A binder at this site on the SCP2 domain-containing protein has to deal with greasy and polar surface side by side. Target P81, I82, F85 and M86 form a hydrophobic helical patch. Next to it lie a strand running from K91 to S93, an acidic loop residue, D95, and a helix that mixes nonpolar V96 and F97 with polar T99, Q100 and T103.

The binder is a nanobody, numbered sequentially along its chain. All the complexes here are models, and the binding outcomes are predictions drawn from them rather than measurements.

Target sequence: MSAKELLGQIVGRANGNEAVKKDLTGFNKVFQFKVSDSSPFYVAIENGSVALKDGDAPSPSATITGTDAVLSDMFSGKLDPIKAFMAGQIKVSGDVFSTQKLTGVISKLRA

Starting nanobody: EVQLVESGGGQVETGGSLRLSCQASGSVRTINLIAWFRQRPGKEREFVATIFYIFNKITYGSSVKGRFTISRDNAKSTVYLQMNSLKPEDTAVYYCYAKTADGESWGQGTQVTVSS

This is the structural model for those sequences.
């Protein structure tokens, strides 16, 4: 299952979870994923709603870069994100501080 | 692009406490982590503590766990190292370190001396 497909499942769960939607109210950020061996996609969070979109966002808040396999393993919980970061398998640029909420949502809602 | 300035070093007796500060400037929101390292006399620079901003996680070196606490004040762009129960083995130059997507930055270091 690709990183995009896994994140799509998490996004679907986020939009169906009232506690998560409340937590995301007032959090308006866009997270670009640059997949070195696949097409890019991004997550837009606005007023408690989460959208997964193809391609490049015009002005992302932060950009996460990695291979499809590394991102898939992180989204599924097979790979510790700290270990992936320390091994140089992911890069995070832009507003790094904002990524904490996205990381929390992914951790809470992964299968 | 990111500059780091340490302060708070000095001399203290065994069992005492010191608080180090690391003030970051420049592109501070791009920082992925801030860490403290130290270089003891005759030894290589070694890891002390880190805050992973990406994950809001803190880790410590085994020799300081339970005695040192890393914390931050984002409004001041400052990271602190509270050092309690200091031992002569803690005598070192303490360095602040920051990693971004584009590279890394080091402070100039601050001397901590723990007397018996």

In the starting model, binder R29 in CDR1 forms a salt bridge with target D95, while binder N32 hydrogen-bonds to the backbone of target V92. Binder L33, along with F52, I54 and F55 from CDR2, gathers around target F85. Each trial is compared with the baseline, meaning the best design so far.

## Trial 1: L33Y+F55E

With L33Y+F55E, predicted affinity is far lower. In the baseline, binder L33 rests against target F85, and binder F55 covers target P81, I82 and F85. The variant cannot be placed reliably, so its contacts are unknown. A carboxylate on that greasy patch is a plausible cause, though the tyrosine may contribute.

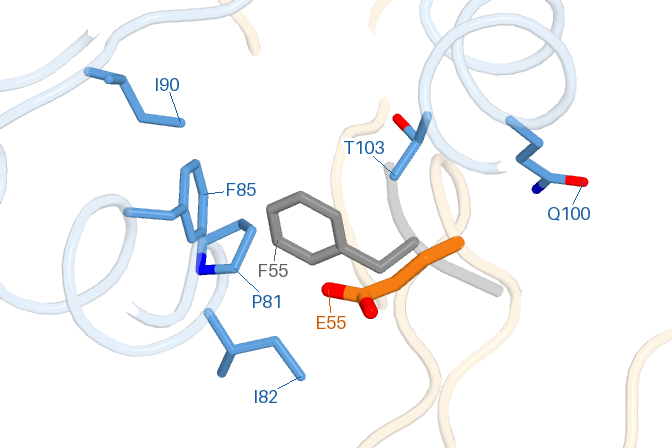
F55E overlaid on the baseline pose near target P81, I82 and F85, with the old side chain gray, the new one orange and target residues blue. In every panel, a dashed line is a polar contact in that particular model; the description keeps to bonds found in a majority of the models.

## Trial 2: Y53S+I54N+A101Y

Y53S+I54N+A101Y is predicted to be severely damaging. Beforehand, binder Y53 has a backbone hydrogen bond with target Q100, binder I54 meets target F85, V92 and V96, and binder A101 in CDR3 touches target S93. No dependable complex emerges afterwards. Lost nonpolar surface in CDR2 and added bulk in CDR3 are both possible explanations.

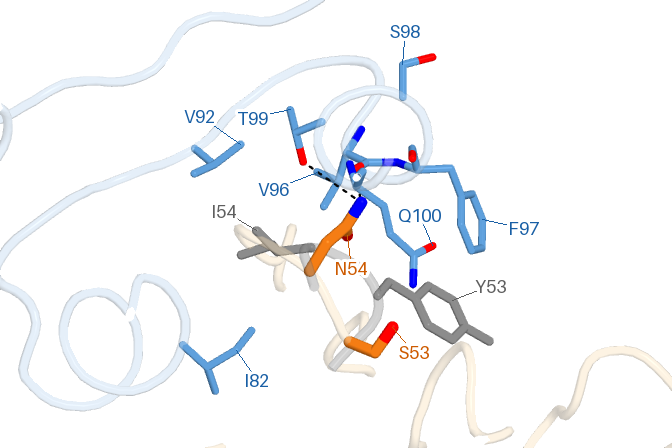
I54N and Y53S beside target V92, V96, F97 and Q100.

## Trial 3: L33F+F52L+K57I

Computed binding goes up with L33F+F52L+K57I, which becomes the baseline. Binder F33 keeps the leucine's contact with target F85 and also reaches M86. Binder L52 gives up target M86, picks up P81 and stays on I82 and F85. Binder I57, like the lysine, lies against target I82.

Nearby contacts shift too: binder T50 gains target I82 as binder F55 leaves it, and binder N56 and K99 lose target Q100 and F85, respectively. Moving the aromatic ring from position 52 to 33 may fit the patch better, but no single substitution can take the credit.

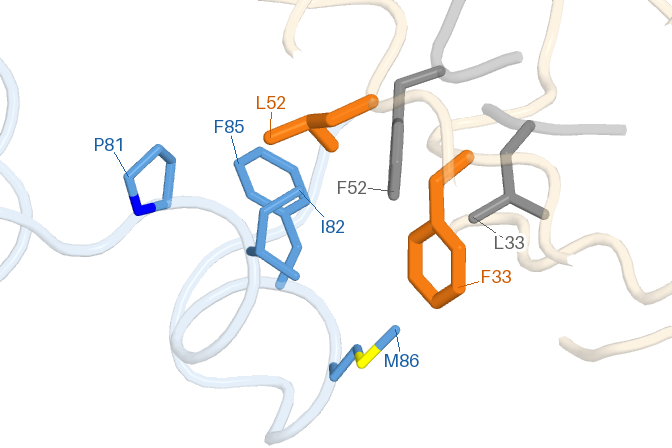
F52L and L33F with target P81, I82, F85 and M86.

## Trial 4: R29S+T59V

The R29S+T59V variant is a much poorer predicted binder. Binder R29 supplies the salt bridge to target D95, a backbone-to-backbone hydrogen bond with V96 and packing against F97, whereas binder T59 only grazes target I82. The new binding geometry is uncertain. Since serine has neither arginine's charge nor its reach, R29S is the likelier cause.

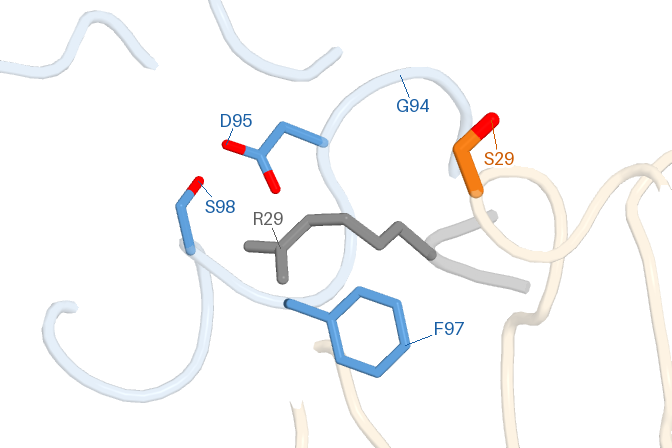
R29S near target G94, D95, F97 and S98.

## Trial 5: I57K

The reversion I57K is predicted to be advantageous and is carried forward, leaving L33F+F52L as the baseline. Where the isoleucine touches target I82, the lysine touches both P81 and I82, and binder T59 now settles against target I82 as well.

Lysine's long hydrocarbon stem can lie along a hydrophobic surface while its charged tip stays in water, which may suit this spot. The result also suggests that trial 3 improves in spite of K57I.

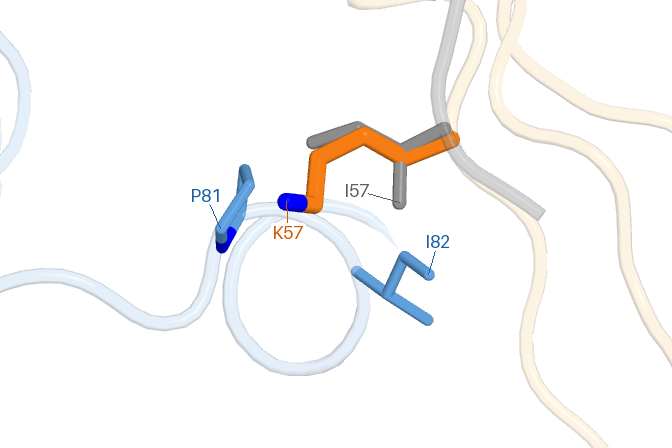
I57K alongside target P81 and I82.

## Trial 6: I31Y+F33K+F55L

I31Y+F33K+F55L sends computed binding sharply down. In the baseline, binder I31 brushes target V96, binder F33 covers target F85 and M86, and binder F55 sits among target M74, P81, F85 and T103. The variant has no trustworthy placement. Taking both rings off the hydrophobic patch while adding a charge probably costs too much packing.

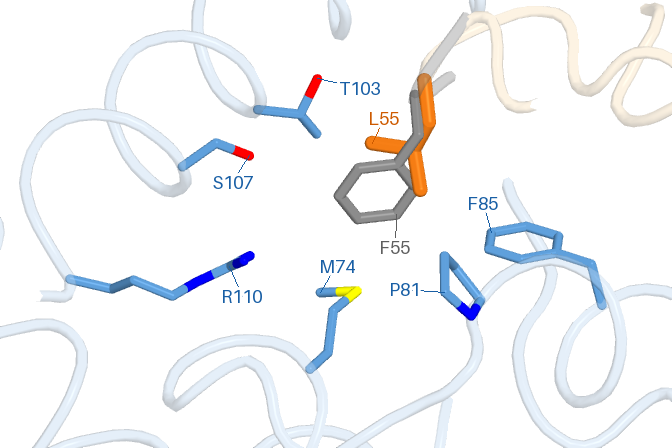
F55L superimposed on the baseline pose, with target M74, P81, F85 and T103.

## Trial 7: F55D

On its own, F55D makes predicted affinity far lower. The phenylalanine ring contacts target M74, P81, F85 and T103, and with aspartate the model finds no convincing arrangement. Here the loss belongs to one position. Aspartate is presumably too short to fill the space, and stripping water from its charge is expensive among mostly nonpolar neighbours. The glutamate in trial 1 fits the same desolvation argument.

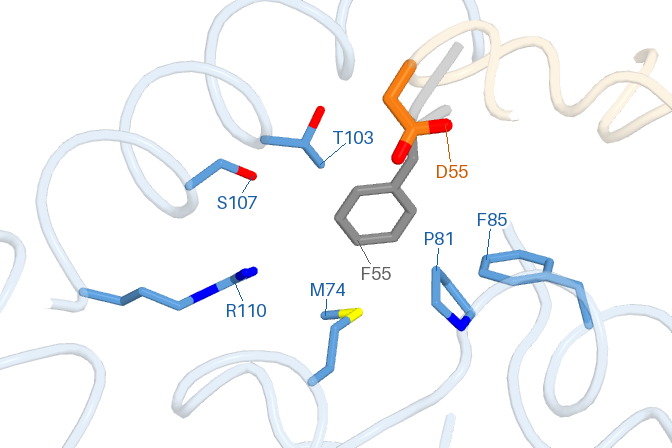
F55D placed on the baseline pose among target M74, P81, F85 and T103.

## Trial 8: V28D+L52G+Y53D

V28D+L52G+Y53D gives a far poorer predicted binder. Binder V28 only skims target F97, but binder L52 contacts target P81, I82 and F85, and binder Y53 leans on target F97 besides making its backbone hydrogen bond with Q100. The new contacts cannot be assigned. Glycine removes a side chain and loosens the loop, while the aspartates would bring charge toward an aromatic surface, so several penalties may add up.

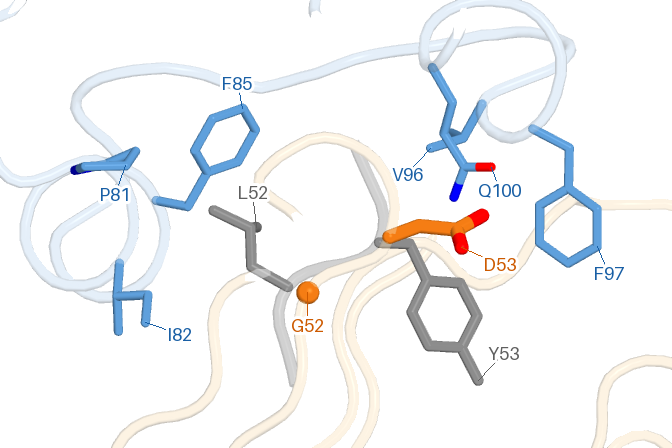
Y53D and L52G overlaid on the baseline pose near target I82, F85, F97 and Q100.

## Trial 9: I54S+T59S

Predicted affinity is higher with I54S+T59S, and both substitutions join the baseline. Binder I54 has been packing against target F85, T99 and T103. Serine trades that for a hydrogen bond to target T99 and keeps the backbone hydrogen bond with T103. Binder N56 also gains a hydrogen bond to target Q100, while binder S59 touches target I82 just as the threonine does.

Position 54 lies where the greasy patch meets polar helix residues, so a small hydroxyl group may be the better match. The contacts point to I54S, although it is not tested apart from T59S.

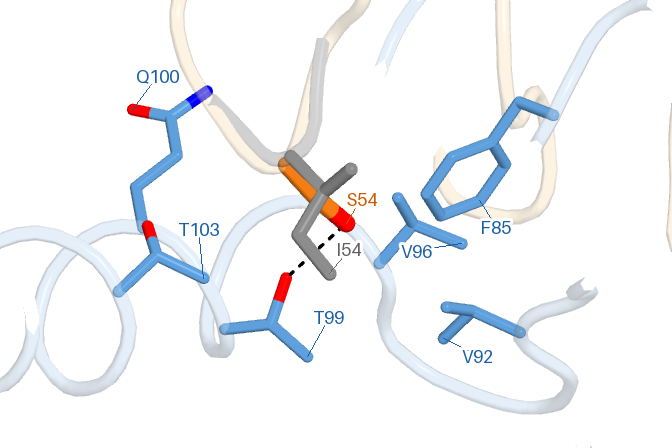
I54S with target F85, T99, Q100 and T103.

## Trial 10: N32M

The single substitution N32M is predicted to be highly damaging. Binder N32 nestles against target F85 and V92 and hydrogen-bonds to the V92 backbone. The methionine variant yields no reliable complex. Its side chain cannot donate that hydrogen bond and is also longer, so the position seems to need a compact polar group despite its hydrophobic neighbours.

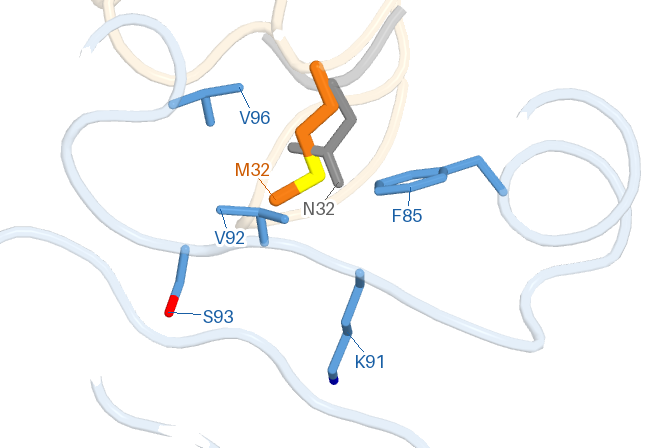
N32M laid over the baseline pose beside target F85, K91, V92 and S93.

## Trial 11: L52M

Computed binding goes down steeply with L52M. Methionine contacts the same target residues as leucine, P81, I82 and F85, and the visible loss is elsewhere, in the hydrogen bond from binder N56 to target Q100. The contacts do not readily explain so large a drop. Leucine's branched, less flexible shape may matter, but that is conjecture.

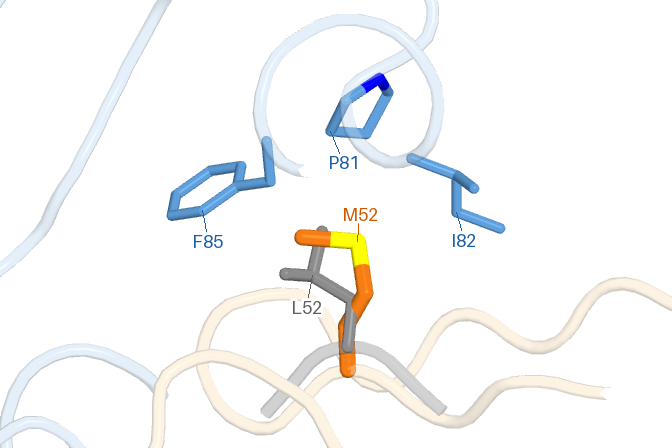
L52M against target P81, I82 and F85.

## Trial 12: I31L+N32G+F33P

For I31L+N32G+F33P, predicted affinity is much lower. In the baseline, this CDR1 stretch provides a light touch on target V96, the hydrogen bond to target V92 and the ring over target F85 and M86. How the variant would sit is unresolved. It lacks both the amide and the ring, and adjacent glycine and proline could also reshape the loop.

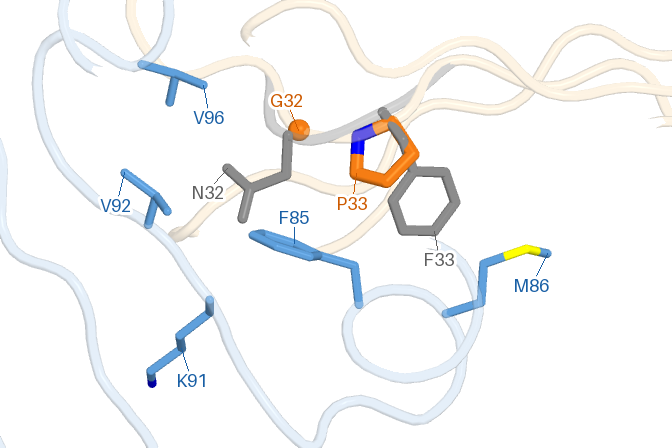
N32G and F33P set on the baseline pose, with target F85, M86 and V92.

## Trial 13: L52F+F55L

Exchanging side chains through L52F+F55L produces a much poorer predicted binder. Binder L52 and F55 share target P81 and F85, with the former also reaching I82 and the latter M74 and T103. No credible pose is found after the swap. The overall composition is unchanged, which suggests that the placement of each shape matters beyond total hydrophobicity.

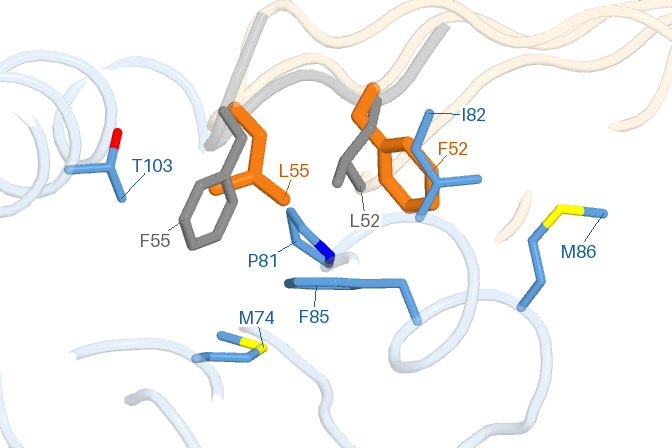
L52F and F55L overlaid on the baseline pose near target M74, P81, I82 and F85.

## Trial 14: I31V+I58W

I31V+I58W is predicted to be very damaging. Binder I31 and I58 make only glancing contact with target V96 and I82, respectively, and the variant cannot be positioned with confidence. The contacts leave this result unexplained. Tryptophan's bulk might disturb CDR2, or I31 might help support CDR1.

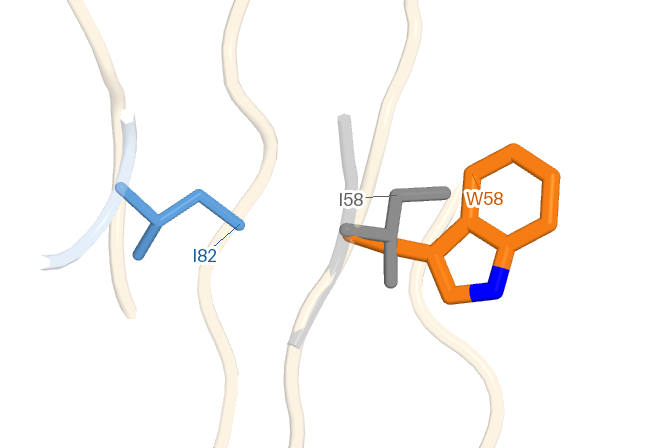
I58W superimposed on the baseline pose next to target I82.

## Trial 15: T30D+S54N

With T30D+S54N, computed binding falls a long way. Binder T30 lightly touches target V92, G94 and V96, and binder S54 hydrogen-bonds with target T99 and T103. The model offers no dependable replacement contacts. Asparagine may not reproduce serine's hydrogen-bond geometry, and aspartate may be repelled by nearby target D95. Either could be responsible.

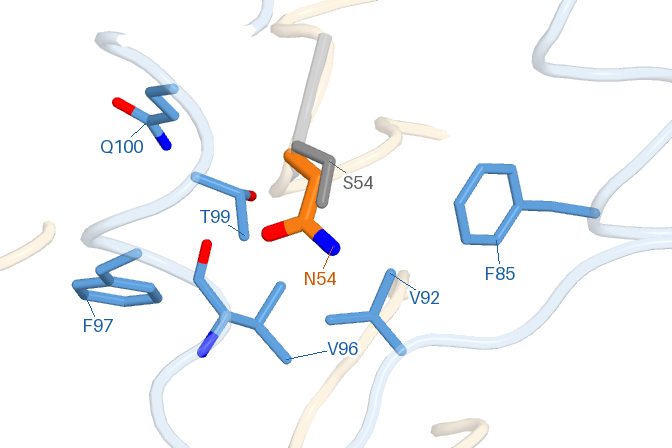
S54N placed on the baseline pose near target F85, V96, T99 and Q100.

## Trial 16: R29W+F55M

R29W+F55M leaves predicted affinity far lower. It replaces both the arginine paired with target D95 and the ring lying among target M74, P81, F85 and T103, and the resulting pose is uncertain. Tryptophan cannot form the salt bridge, and flexible methionine may be a poor stand-in for a flat ring. Their effects cannot be separated here.

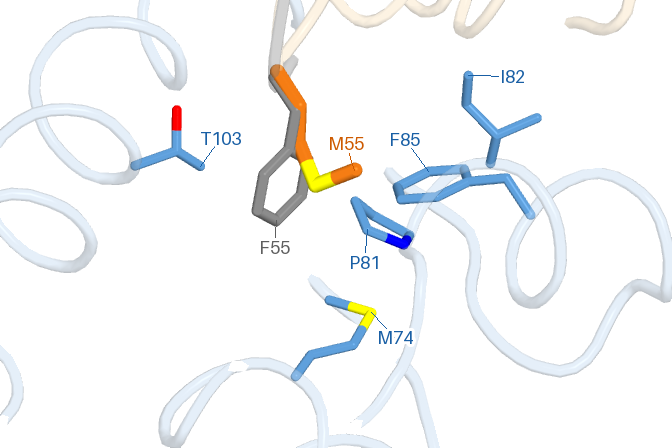
F55M laid over the baseline pose, with target M74, P81, F85 and T103.

## Trial 17: I31Y+L52W

The I31Y+L52W design is a far poorer predicted binder. Binder I31 scarcely reaches target V96, while binder L52 already fits against target P81, I82 and F85. With both enlarged, no well-defined complex appears. Crowding at position 52 is a reasonable guess, though the tyrosine could also distort CDR1.

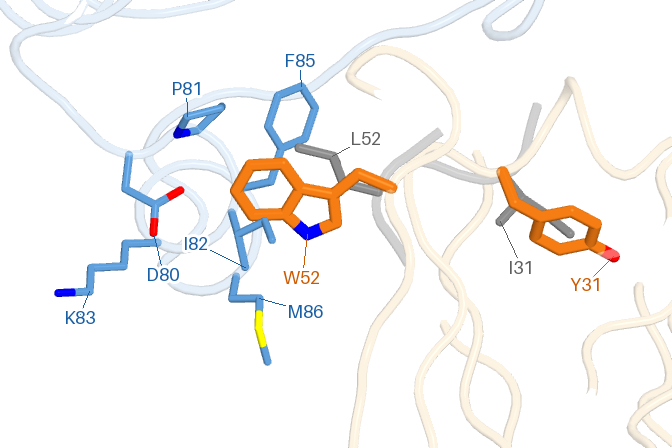
L52W and I31Y set on the baseline pose near target P81, I82, F85 and M86.

## Trial 18: T30S+N32I+S54I

Computed binding goes down heavily with T30S+N32I+S54I. Binder S30 retains only a faint touch on target V96. Binder I32 stays against target F85 but loses both the packing and the hydrogen bond with V92. Binder I54 contacts target F85, V92, V96 and T103 at the cost of the T99 hydrogen bond.

Binder Y53 and N56 also lose their hydrogen bonds with target Q100, and the backbone bond from binder R29 slips from target V96 to F97. The added greasy contact apparently cannot make up for the disrupted polar network.

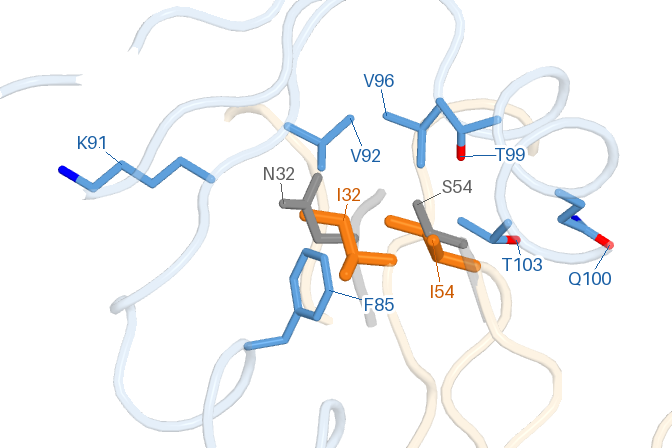
S54I and N32I with target F85, V92, V96, T99 and T103.

## The resulting design

The best design is the baseline from trial 9, which carries L33F+F52L+I54S+T59S. Its predicted affinity is far higher than that of the starting nanobody, and its interface is modelled with confidence.

Final nanobody: EVQLVESGGGQVETGGSLRLSCQASGSVRTINFIAWFRQRPGKEREFVATILYSFNKISYGSSVKGRFTISRDNAKSTVYLQMNSLKPEDTAVYYCYAKTADGESWGQGTQVTVSS

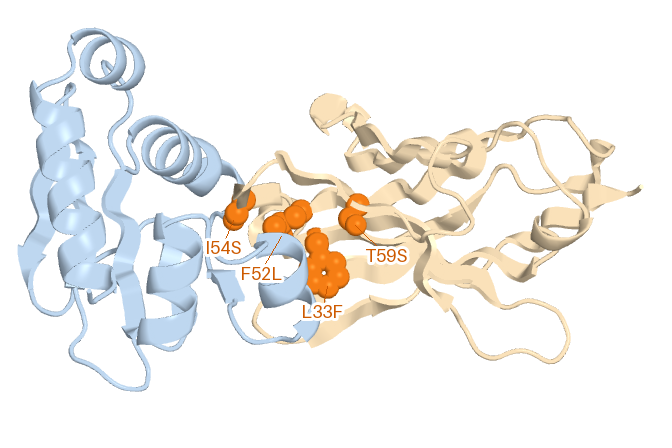
The whole final complex, with the target pale blue, the binder pale orange and side chains that differ from the start as orange spheres.

## What this target wants

Over the hydrophobic patch around target P81, I82, F85 and M86, the predictions favor a particular set of binder shapes: phenylalanine at 33, leucine at 52 and phenylalanine at 55. Even methionine is a poor replacement at 52. At binder position 57, beside target P81 and I82, lysine is preferred to isoleucine.

Around that patch, they favor well-placed polar groups. Binder N32 bonds to the backbone of target V92, binder R29 pairs with target D95, and binder S54 and N56 bond to target T99 and Q100, with binder Y53 resting on target F97. Single substitutions support the choices at binder positions 32, 52, 55 and 57, while the rest are inferred from combined changes and modelled contacts.

The predictions argue against an acidic residue at binder position 55, a hydrophobic replacement for N32 and, less directly, removing R29 or enlarging S54. Lightly contacting positions such as 31 and 58 should not be assumed free to change. The favored binder covers target F85 with closely fitting nonpolar side chains and keeps the surrounding hydrogen bonds intact.